Designing a nanobody against L-rhamnose mutarotase

The target is L-rhamnose mutarotase from a bacterium of the Terrabacteria group, an enzyme that interconverts the α and β forms of the sugar L-rhamnose.

Target sequence: MQRILSRTRLRAGREHEYDQTHATIPPELAERLRGAGVANWSIWRDGQDLVHLIEVEDYRAMRRSLADDPVNAAWQDVINPLLEADDDYSGNDDGVPLVWTLEGQA

The binder is a nanobody of 118 residues, numbered sequentially along the chain and not by an antibody scheme.

Starting sequence: EVQLVESGGGVVQPGGSLRLSCAASGFTVSSYAMAWYRQAAGIERELIASIFPFGYKNYVDSVKGRFTISRDNSENTMYLQMNSLRAEDTGLYYCARLGGGGSRKIYWGQGTLVTVSS

A model of the two together, with the target as the first chain:
Amino acid sequence: MQRILSRTRLRAGREHEYDQTHATIPPELAERLRGAGVANWSIWRDGQDLVHLIEVEDYRAMRRSLADDPVNAAWQDVINPLLEADDDYSGNDDGVPLVWTLEGQA
Amino acid sequence: EVQLVESGGGVVQPGGSLRLSCAASGFTVSSYAMAWYRQAAGIERELIASIFPFGYKNYVDSVKGRFTISRDNSENTMYLQMNSLRAEDTGLYYCARLGGGGSRKIYWGQGTLVTVSS
């Protein structure tokens, strides 16, 4: 199980629209996320910045499997116009590098 | 060519109802996320309701329970049923097609005016 930190950023003035739109997601999308090995996905918003914490079996495989998923594509068509840049489903990174954890310290 | 033509706007008293229609051509309404936006004077267009190819619907809080988005695939038309209308619902209502073809583009109709006045 991987724990991945990722970031996206809203276009200015889209904060309220994002909060309203992303308050829930389609149950169909939630099922696709779980089927792709996602155990949990939380999003924090600080102004225009979105911080994602993703608990997933294989982050890169999940991103690649959802890149062409029709349910995810339809959702991204609604969300991506609110973002400065599209959320990256290429599967070519492991999110923000982890530097240190207290639990990792013996 | 993608075209969206809104109709059904008009003047109505508070508490009244209107049904807006969005006739689409150049694409199939069931294949894309579709939405209604509202623009009050001096304000940016705001998303108020959306409907997805797989049937999921989303609403902003200010219209939940009062507005219902729907589509009729045989007529290639999207609808917005607006009940319990309030003065703050006054504005220009646009239908839109969101994305498709790897584009972040939004395809807009010309808008239909809704006026709620006592």
């Amino acid at each position: 199980m991987q724990r991945i930190l990722s970031r996206t950023r809203l276009r200015a003035g889209r904060e309220h629209e994002y909060d309203q739109t992303h308050a829930t997601i389609p149950p169909e999308l939630a099922e696709r996320l779980r089927g792709a090995g996602v155990a949990n996905w939380s999003i924090w918003r600080d102004g225009q910045d979105l911080v994602h914490l993703i608990e997933v079996e294989d982050y890169r495989a999940m991103r690649r499997s959802l890149a062409d998923d029709p349910v995810n594509a339809a959702w991204q068509d609604v969300i991506n116009p609110l973002l400065e840049a599209d959320d990256d489903y290429s599967g070519n990174d492991d999110g923000v590098p982890l530097v240190w954890t207290l639990e990792g310290q013996a | 060519e993608v075209q969206l033509v809104e109709s059904g706007g008009g003047v109505v008293q508070p508490g009244g109802s209107l049904r807006l229609s969005c006739a689409a051509s150049g694409f199939t309404v069931s294949s894309y996320a579709m939405a209604w936006y509202r623009q009050a004077a001096g304000i940016e267009r705001e998303l108020i309701a959306s409907i997805f190819p797989f049937g999921y619907k989303n609403y902003v809080d200010s219209v939940k329970g009062r507005f219902t988005i729907s589509r009729d695939n045989s007529e290639n038309t999207m609808y917005l049923q607006m009940n319990s209308l309030r003065a703050e619902d006054t504005g220009l209502y646009y239908c839109a097609r969101l994305g498709g073809g790897g584009s972040r583009k939004i395809y807009w109709g010309q808008g239909t005016l809704v006026t709620v006045s006592s």

The site draws mainly on two stretches of the target, E17 to E28 and V71 to D86, each part helix and part loop. The binder meets them with its CDR2 and CDR3 loops and a few framework residues. Every structure and effect described here comes from computational prediction, and none is measured. Each candidate is made from the best design so far, called the current lead.

We begin with N58→Q in CDR2, where the asparagine hydrogen-bonds to the backbone of target T21. Here is what the mutation does to this binder: it raises predicted affinity. Q58 keeps that bond, adds one to the backbone of T24 and rests against W75, although binder D61 loses contact with target Q20. The extra methylene probably gives the amide a more useful reach. This candidate becomes the current lead.

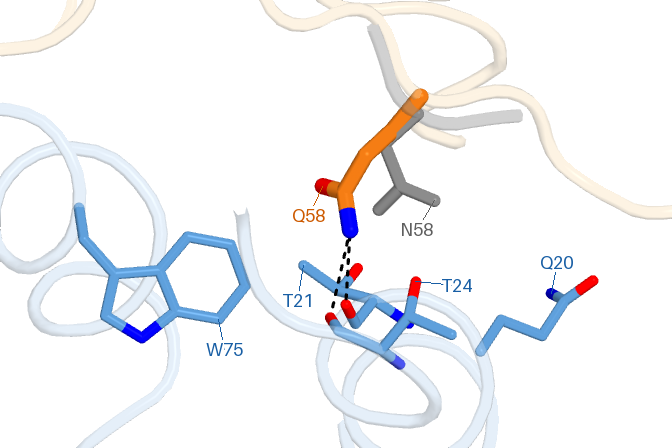
N58→Q beside target Q20, T21, T24 and W75, with the old side chain in gray, the new one in orange and target residues in blue. Dashes in these pictures mark polar contacts in a single prediction; the text follows the consensus of the predictions, so the two can differ.

The next candidate combines F52→S, F54→P and G100→R. In CDR2, F52 lies against target A74, W75 and V78, and F54 against P26, E28 and V71. In CDR3, the backbone of G100 hydrogen-bonds to target D77. The binder with these mutations is a far weaker predicted hit than the current lead. It cannot be placed reliably on the target. Removing two rings from a largely nonpolar surface is a plausible cause, but the three effects cannot be separated.

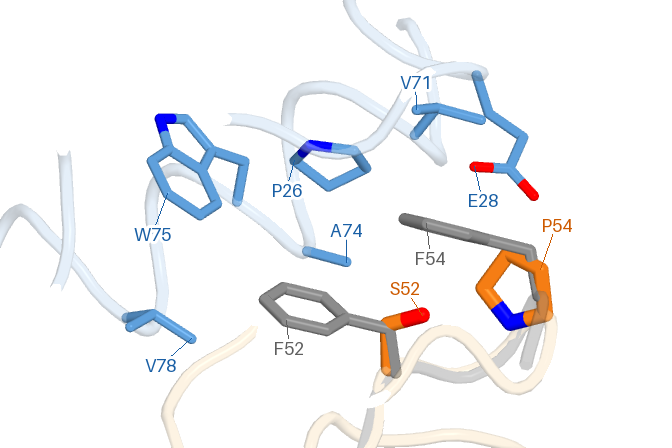
F52→S and F54→P, laid onto the earlier design's pose, with target P26, E28, V71, A74, W75 and V78.

G100→T changes only the glycine that bonds to target D77. Carrying it, the binder is expected to be much weaker than the current lead. T100 loses the hydrogen bond and only grazes D77. A β-branched residue may be unable to adopt the backbone shape or close approach that glycine allows.

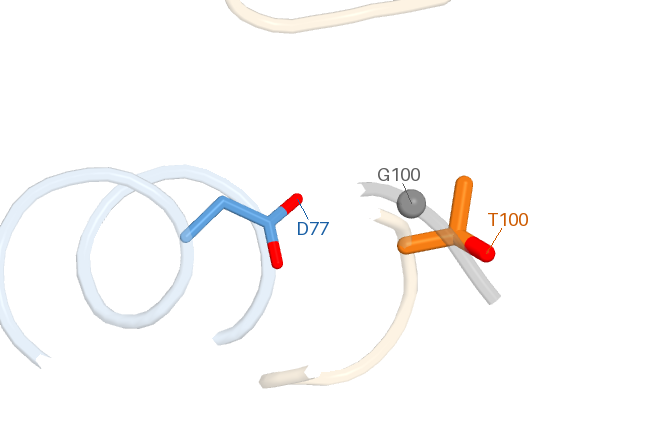
G100→T beside target D77.

R104→Y replaces a CDR3 arginine that forms a salt bridge with target D86, hydrogen-bonds to the backbone of N80, L83 and E84, and touches A85, all close to the like charge of target R11. The mutation sharply lowers predicted affinity. Y104 merely leans on N80. In this pose, the arginine's charge and hydrogen bonds seem to outweigh any repulsion from R11.

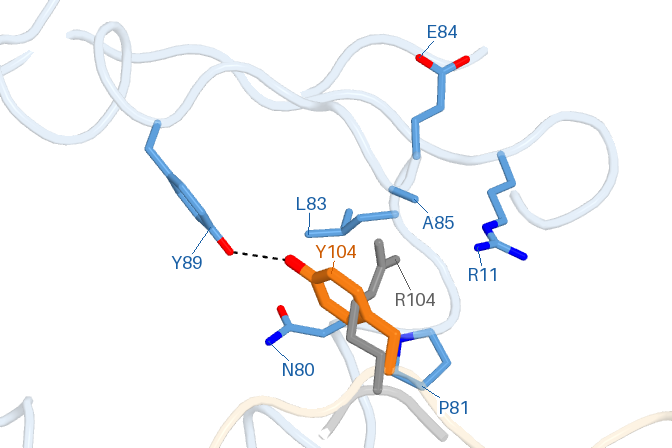
R104→Y among target R11, N80, P81, L83, E84 and A85.

Y56→F removes the hydroxyl from a CDR2 tyrosine that hydrogen-bonds to target T24 and lies along I25, P26 and P27. The result is a weaker predicted hit than the current lead. The ring keeps its packing, so the missing bond to T24 is the likely cost.

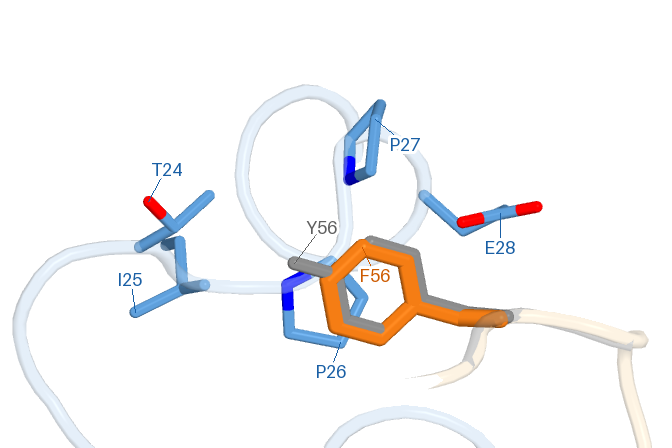
Y56→F along target T24 to E28.

I106→M alters a CDR3 residue that sits against target P81. With this mutation, the nanobody is predicted to bind far more weakly than the current lead. M106 hardly reaches the proline. A flexible methionine may pack or support the loop less well than isoleucine, though this small contact does not readily explain so large an effect.

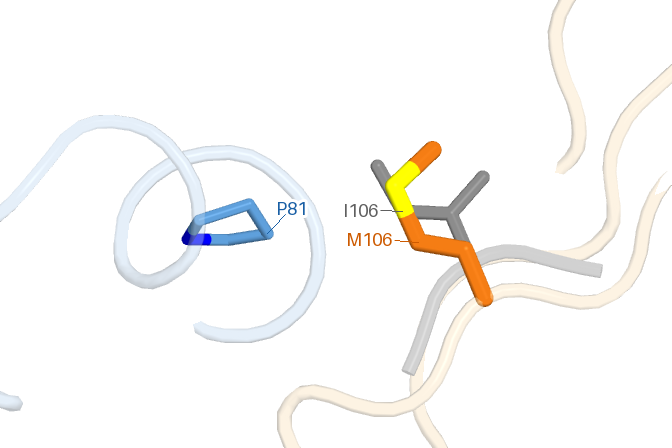
I106→M beside target P81.

Now take F54→L, G99→A and R104→N together. F54 covers target P26, E28 and V71, G99 just brushes D77, and R104 holds the stretch from N80 to D86. The combination leaves predicted affinity about unchanged, and the current lead stays.

The pose, however, shifts. L54 keeps only E28, N104 lies loosely by target A73, and A99 touches A73 while its backbone bonds to D77. Binder E44 gains a salt bridge with target R11 and binder L47 meets V78, while Q58 loses its hydrogen bonds. The new contacts apparently offset the lost ones, so similar outcomes can conceal different interfaces.

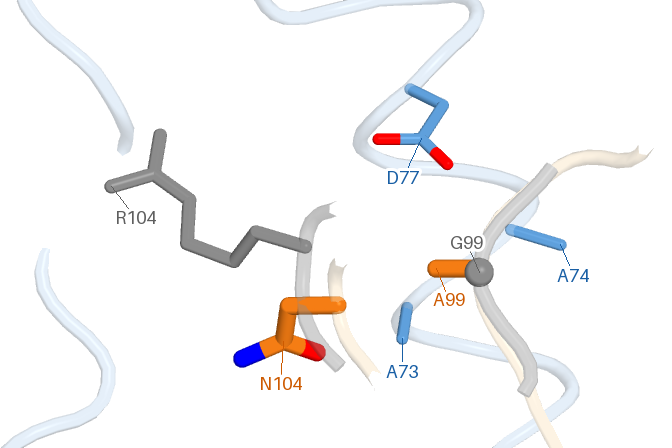
R104→N and G99→A with target A73, A74 and D77, the old binder laid onto the new pose.

G99→H puts a ring on the glycine that brushes target D77. This binder is a much weaker computed hit than the current lead. H99 makes the same marginal contact, so the contacts do not explain the loss. A bulky side chain may disturb the shape of this glycine-rich loop.

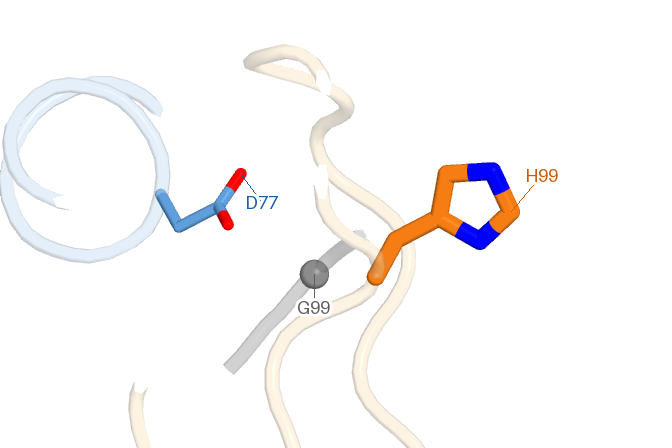
G99→H beside target D77.

Another candidate joins Y56→F, Q58→Y and I106→T. Y56 contacts target T24 to P27, Q58 contacts T21, T24 and W75, and I106 rests on P81. Carrying all three mutations, the binder is expected to be far weaker than the current lead. No dependable pose emerges. Y56→F is unfavorable alone, but the share of the other two is unknown.

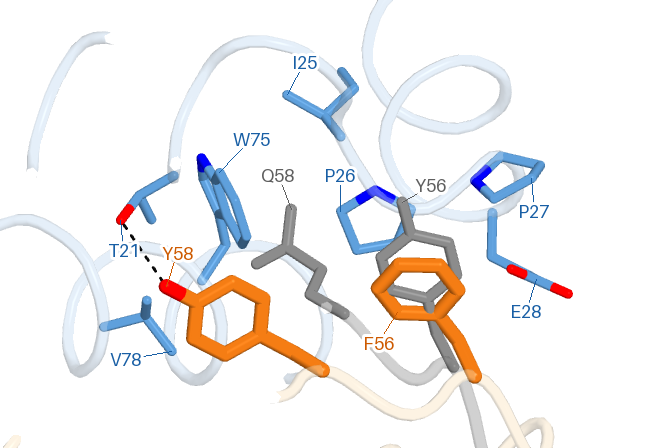
Y56→F and Q58→Y with target T21, I25 to E28, W75 and V78.

Consider next A33→V, Y56→F and G101→R. A33, in CDR1, scarcely reaches target A74 and V78, Y56 bonds to T24 and lies along I25 to P27, and G101 has no stable partner. Together, these mutations raise predicted affinity, and all three pass into the current lead.

V33 now fits against A74 and V78, F56 keeps the ring contacts, and R101 makes no lasting contact. Elsewhere, binder F52 gains target P26 and D61 regains its bond to Q20, while P53 and I106 loosen from A74 and P81. Since Y56→F alone is a loss, the other mutations presumably compensate. Valine filling a gap is the simplest reading, but no candidate isolates it.

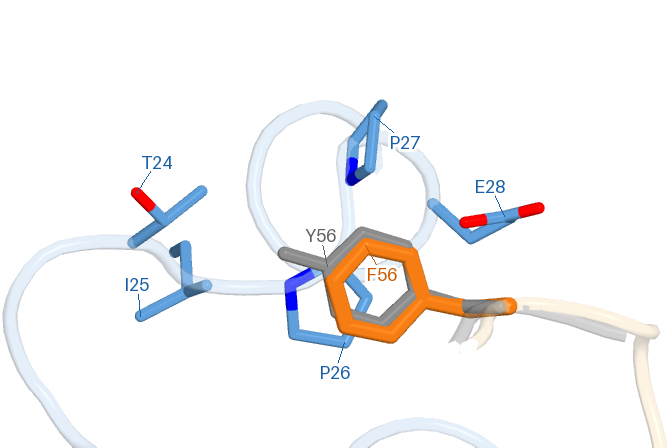
Y56→F beside target T24, I25, P26, P27 and E28.

G99→K returns to the glycine at the edge of target D77. The binder with lysine is a weaker predicted hit than the current lead. Despite the opposite charges, K99 forms no salt bridge with D77, and binder V33, F52 and V60 lose their packing against target V78, P26 and Q20, respectively. As with histidine, a large residue here may unsettle the loop.

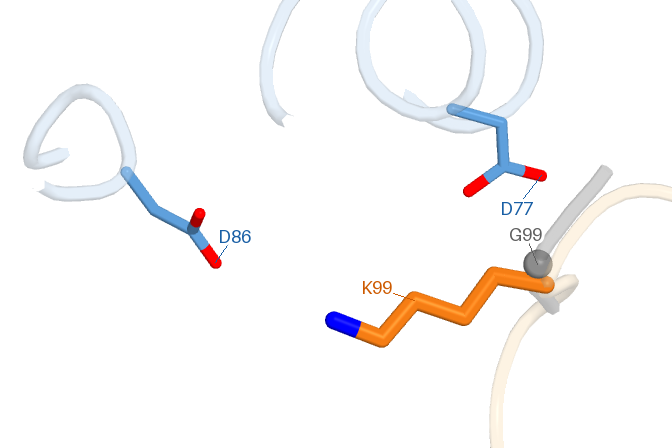
G99→K with target D77 and D86.

V33→I adds one carbon to the valine that meets target A74 and V78. Carrying it, the binder is modelled as far weaker than the current lead. Its placement is too uncertain for us to read contacts. One possibility is that the space accommodates valine and nothing larger.

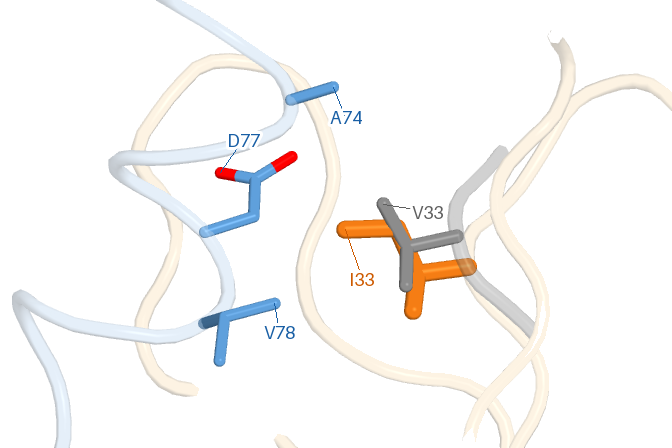
V33→I with target A74, D77 and V78.

Q58→L removes the amide that bonds to the backbone of target T21 and T24. This keeps predicted affinity roughly unchanged, and Q58 is retained. L58 sits against W75, while binder G102 gains backbone hydrogen bonds to target D77 and N80, and S103 to D77. These contacts may make up for the lost bonds.

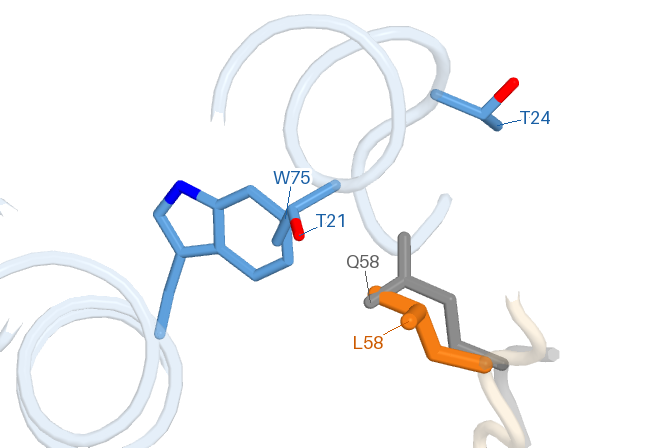
Q58→L beside target T21, T24 and W75.

L98→N makes a polar residue of the CDR3 leucine lying against target D77 and V78. The predicted hit is comparable to the current lead, and the mutation is not kept. N98 gives up V78 but still touches D77 and hydrogen-bonds to its backbone, which looks like an even trade.

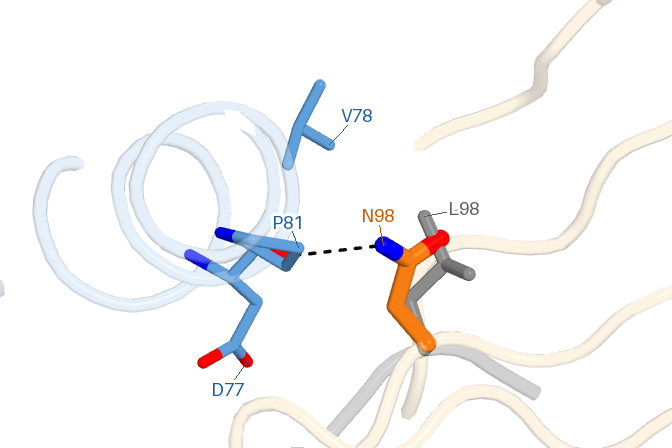
L98→N beside target D77, V78 and P81.

L98→P changes the same leucine over target D77 and V78. With proline, the binder is expected to be weaker than the current lead. P98 makes only faint contact with D77. It probably loses the packing without offering a hydrogen bond in return, and it may also constrain the backbone.

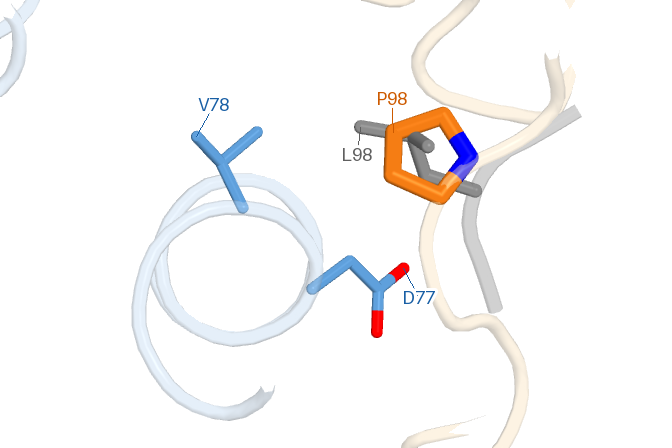
L98→P beside target D77 and V78.

L98→F places an aromatic ring where the leucine meets target D77 and V78. This raises predicted affinity, and the candidate becomes the current lead. F98 has the same partners, while binder F52 loses target P26 and D61 loses its bond to Q20. The contacts alone do not explain the gain, though a broader ring may cover this surface more fully.

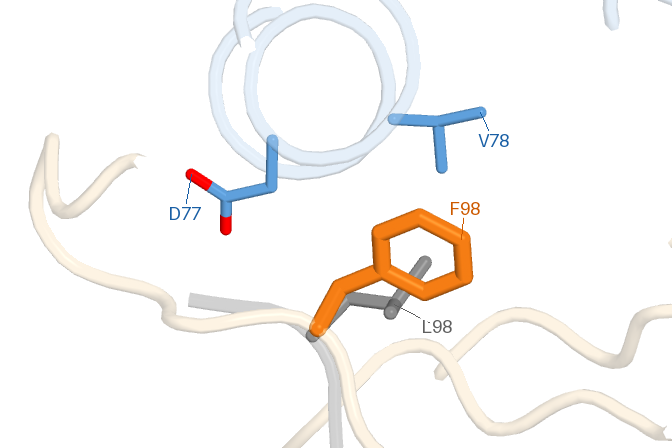
L98→F beside target D77 and V78.

F52→L, G100→Y and R104→E come together. F52 covers target A74, W75 and V78, G100 bonds to D77, and R104 bonds to N80 and L83 and pairs with D86. This binder is a far weaker predicted hit than the current lead. L52 keeps its partners, but Y100 loses the bond to D77 and E104 has no consistent contact. An acid near D86 is probably repelled, and both CDR3 losses echo the earlier single mutations, although the blame cannot be divided.

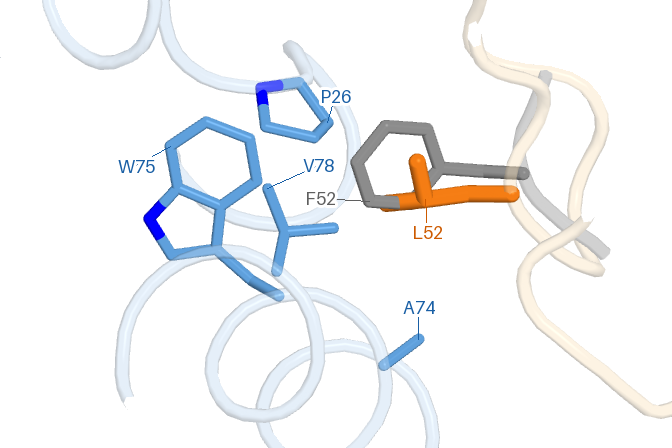
F52→L with target P26, A74, W75 and V78.

Now combine F54→L, F56→Q and I106→V. F54 lies against target P26, E28 and V71, F56 against I25 to P27, and I106 only skims P81. Carrying these mutations, the binder is expected to be much weaker than the current lead. V106 settles against P81, but L54 and Q56 make only glancing contacts, and Q58 loses its bond to T21. Losing both rings around the target's prolines is a likely cause, though it is not tested separately.

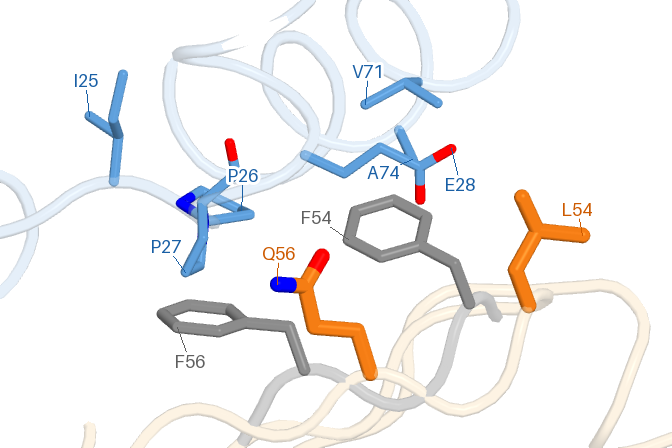
F56→Q and F54→L with target I25 to E28, V71 and A74.

The best design overall carries A33→V, Y56→F, N58→Q, L98→F and G101→R. It is predicted to bind far better than the starting nanobody, and its interface is modelled with confidence.

Final sequence: EVQLVESGGGVVQPGGSLRLSCAASGFTVSSYVMAWYRQAAGIERELIASIFPFGFKQYVDSVKGRFTISRDNSENTMYLQMNSLRAEDTGLYYCARFGGRGSRKIYWGQGTLVTVSS

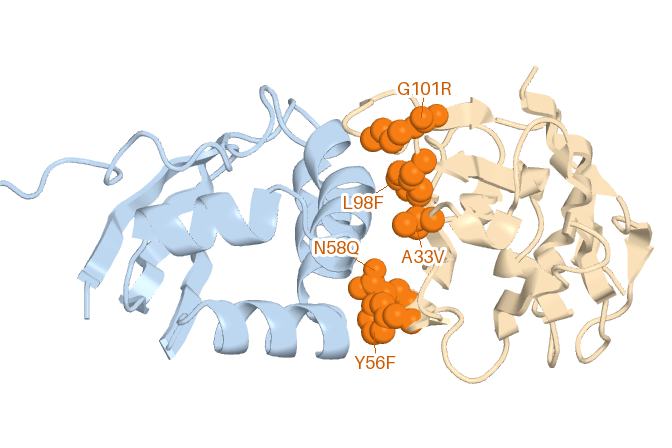
The whole final complex, with the target in pale blue, the binder in pale orange and the side chains that differ from the start as orange spheres.

What does this target want from a binder? The predictions favor aromatic cover for its nonpolar surface: binder F52 over target A74, W75 and V78, F54 and F56 around P26 and P27, and F98 against D77 and V78. Valine suits position 33, beside target A74 and V78. At position 56, tyrosine does better in the only direct comparison, even though the best design carries phenylalanine.

For polar contacts, the predictions favor glutamine over asparagine at binder position 58, where it reaches the backbone of target T21 and T24, though leucine does about as well through other contacts. They also favor glycine at 100 for its backbone bond to D77, and arginine at 104 for D86 and the nearby backbone. That arginine is replaced without cost only in a candidate whose pose shifts. The changes to avoid are large side chains at 99, substitutions at 100, isoleucine at 33, proline at 98, methionine at 106 and, probably, the removal of two CDR2 rings at once.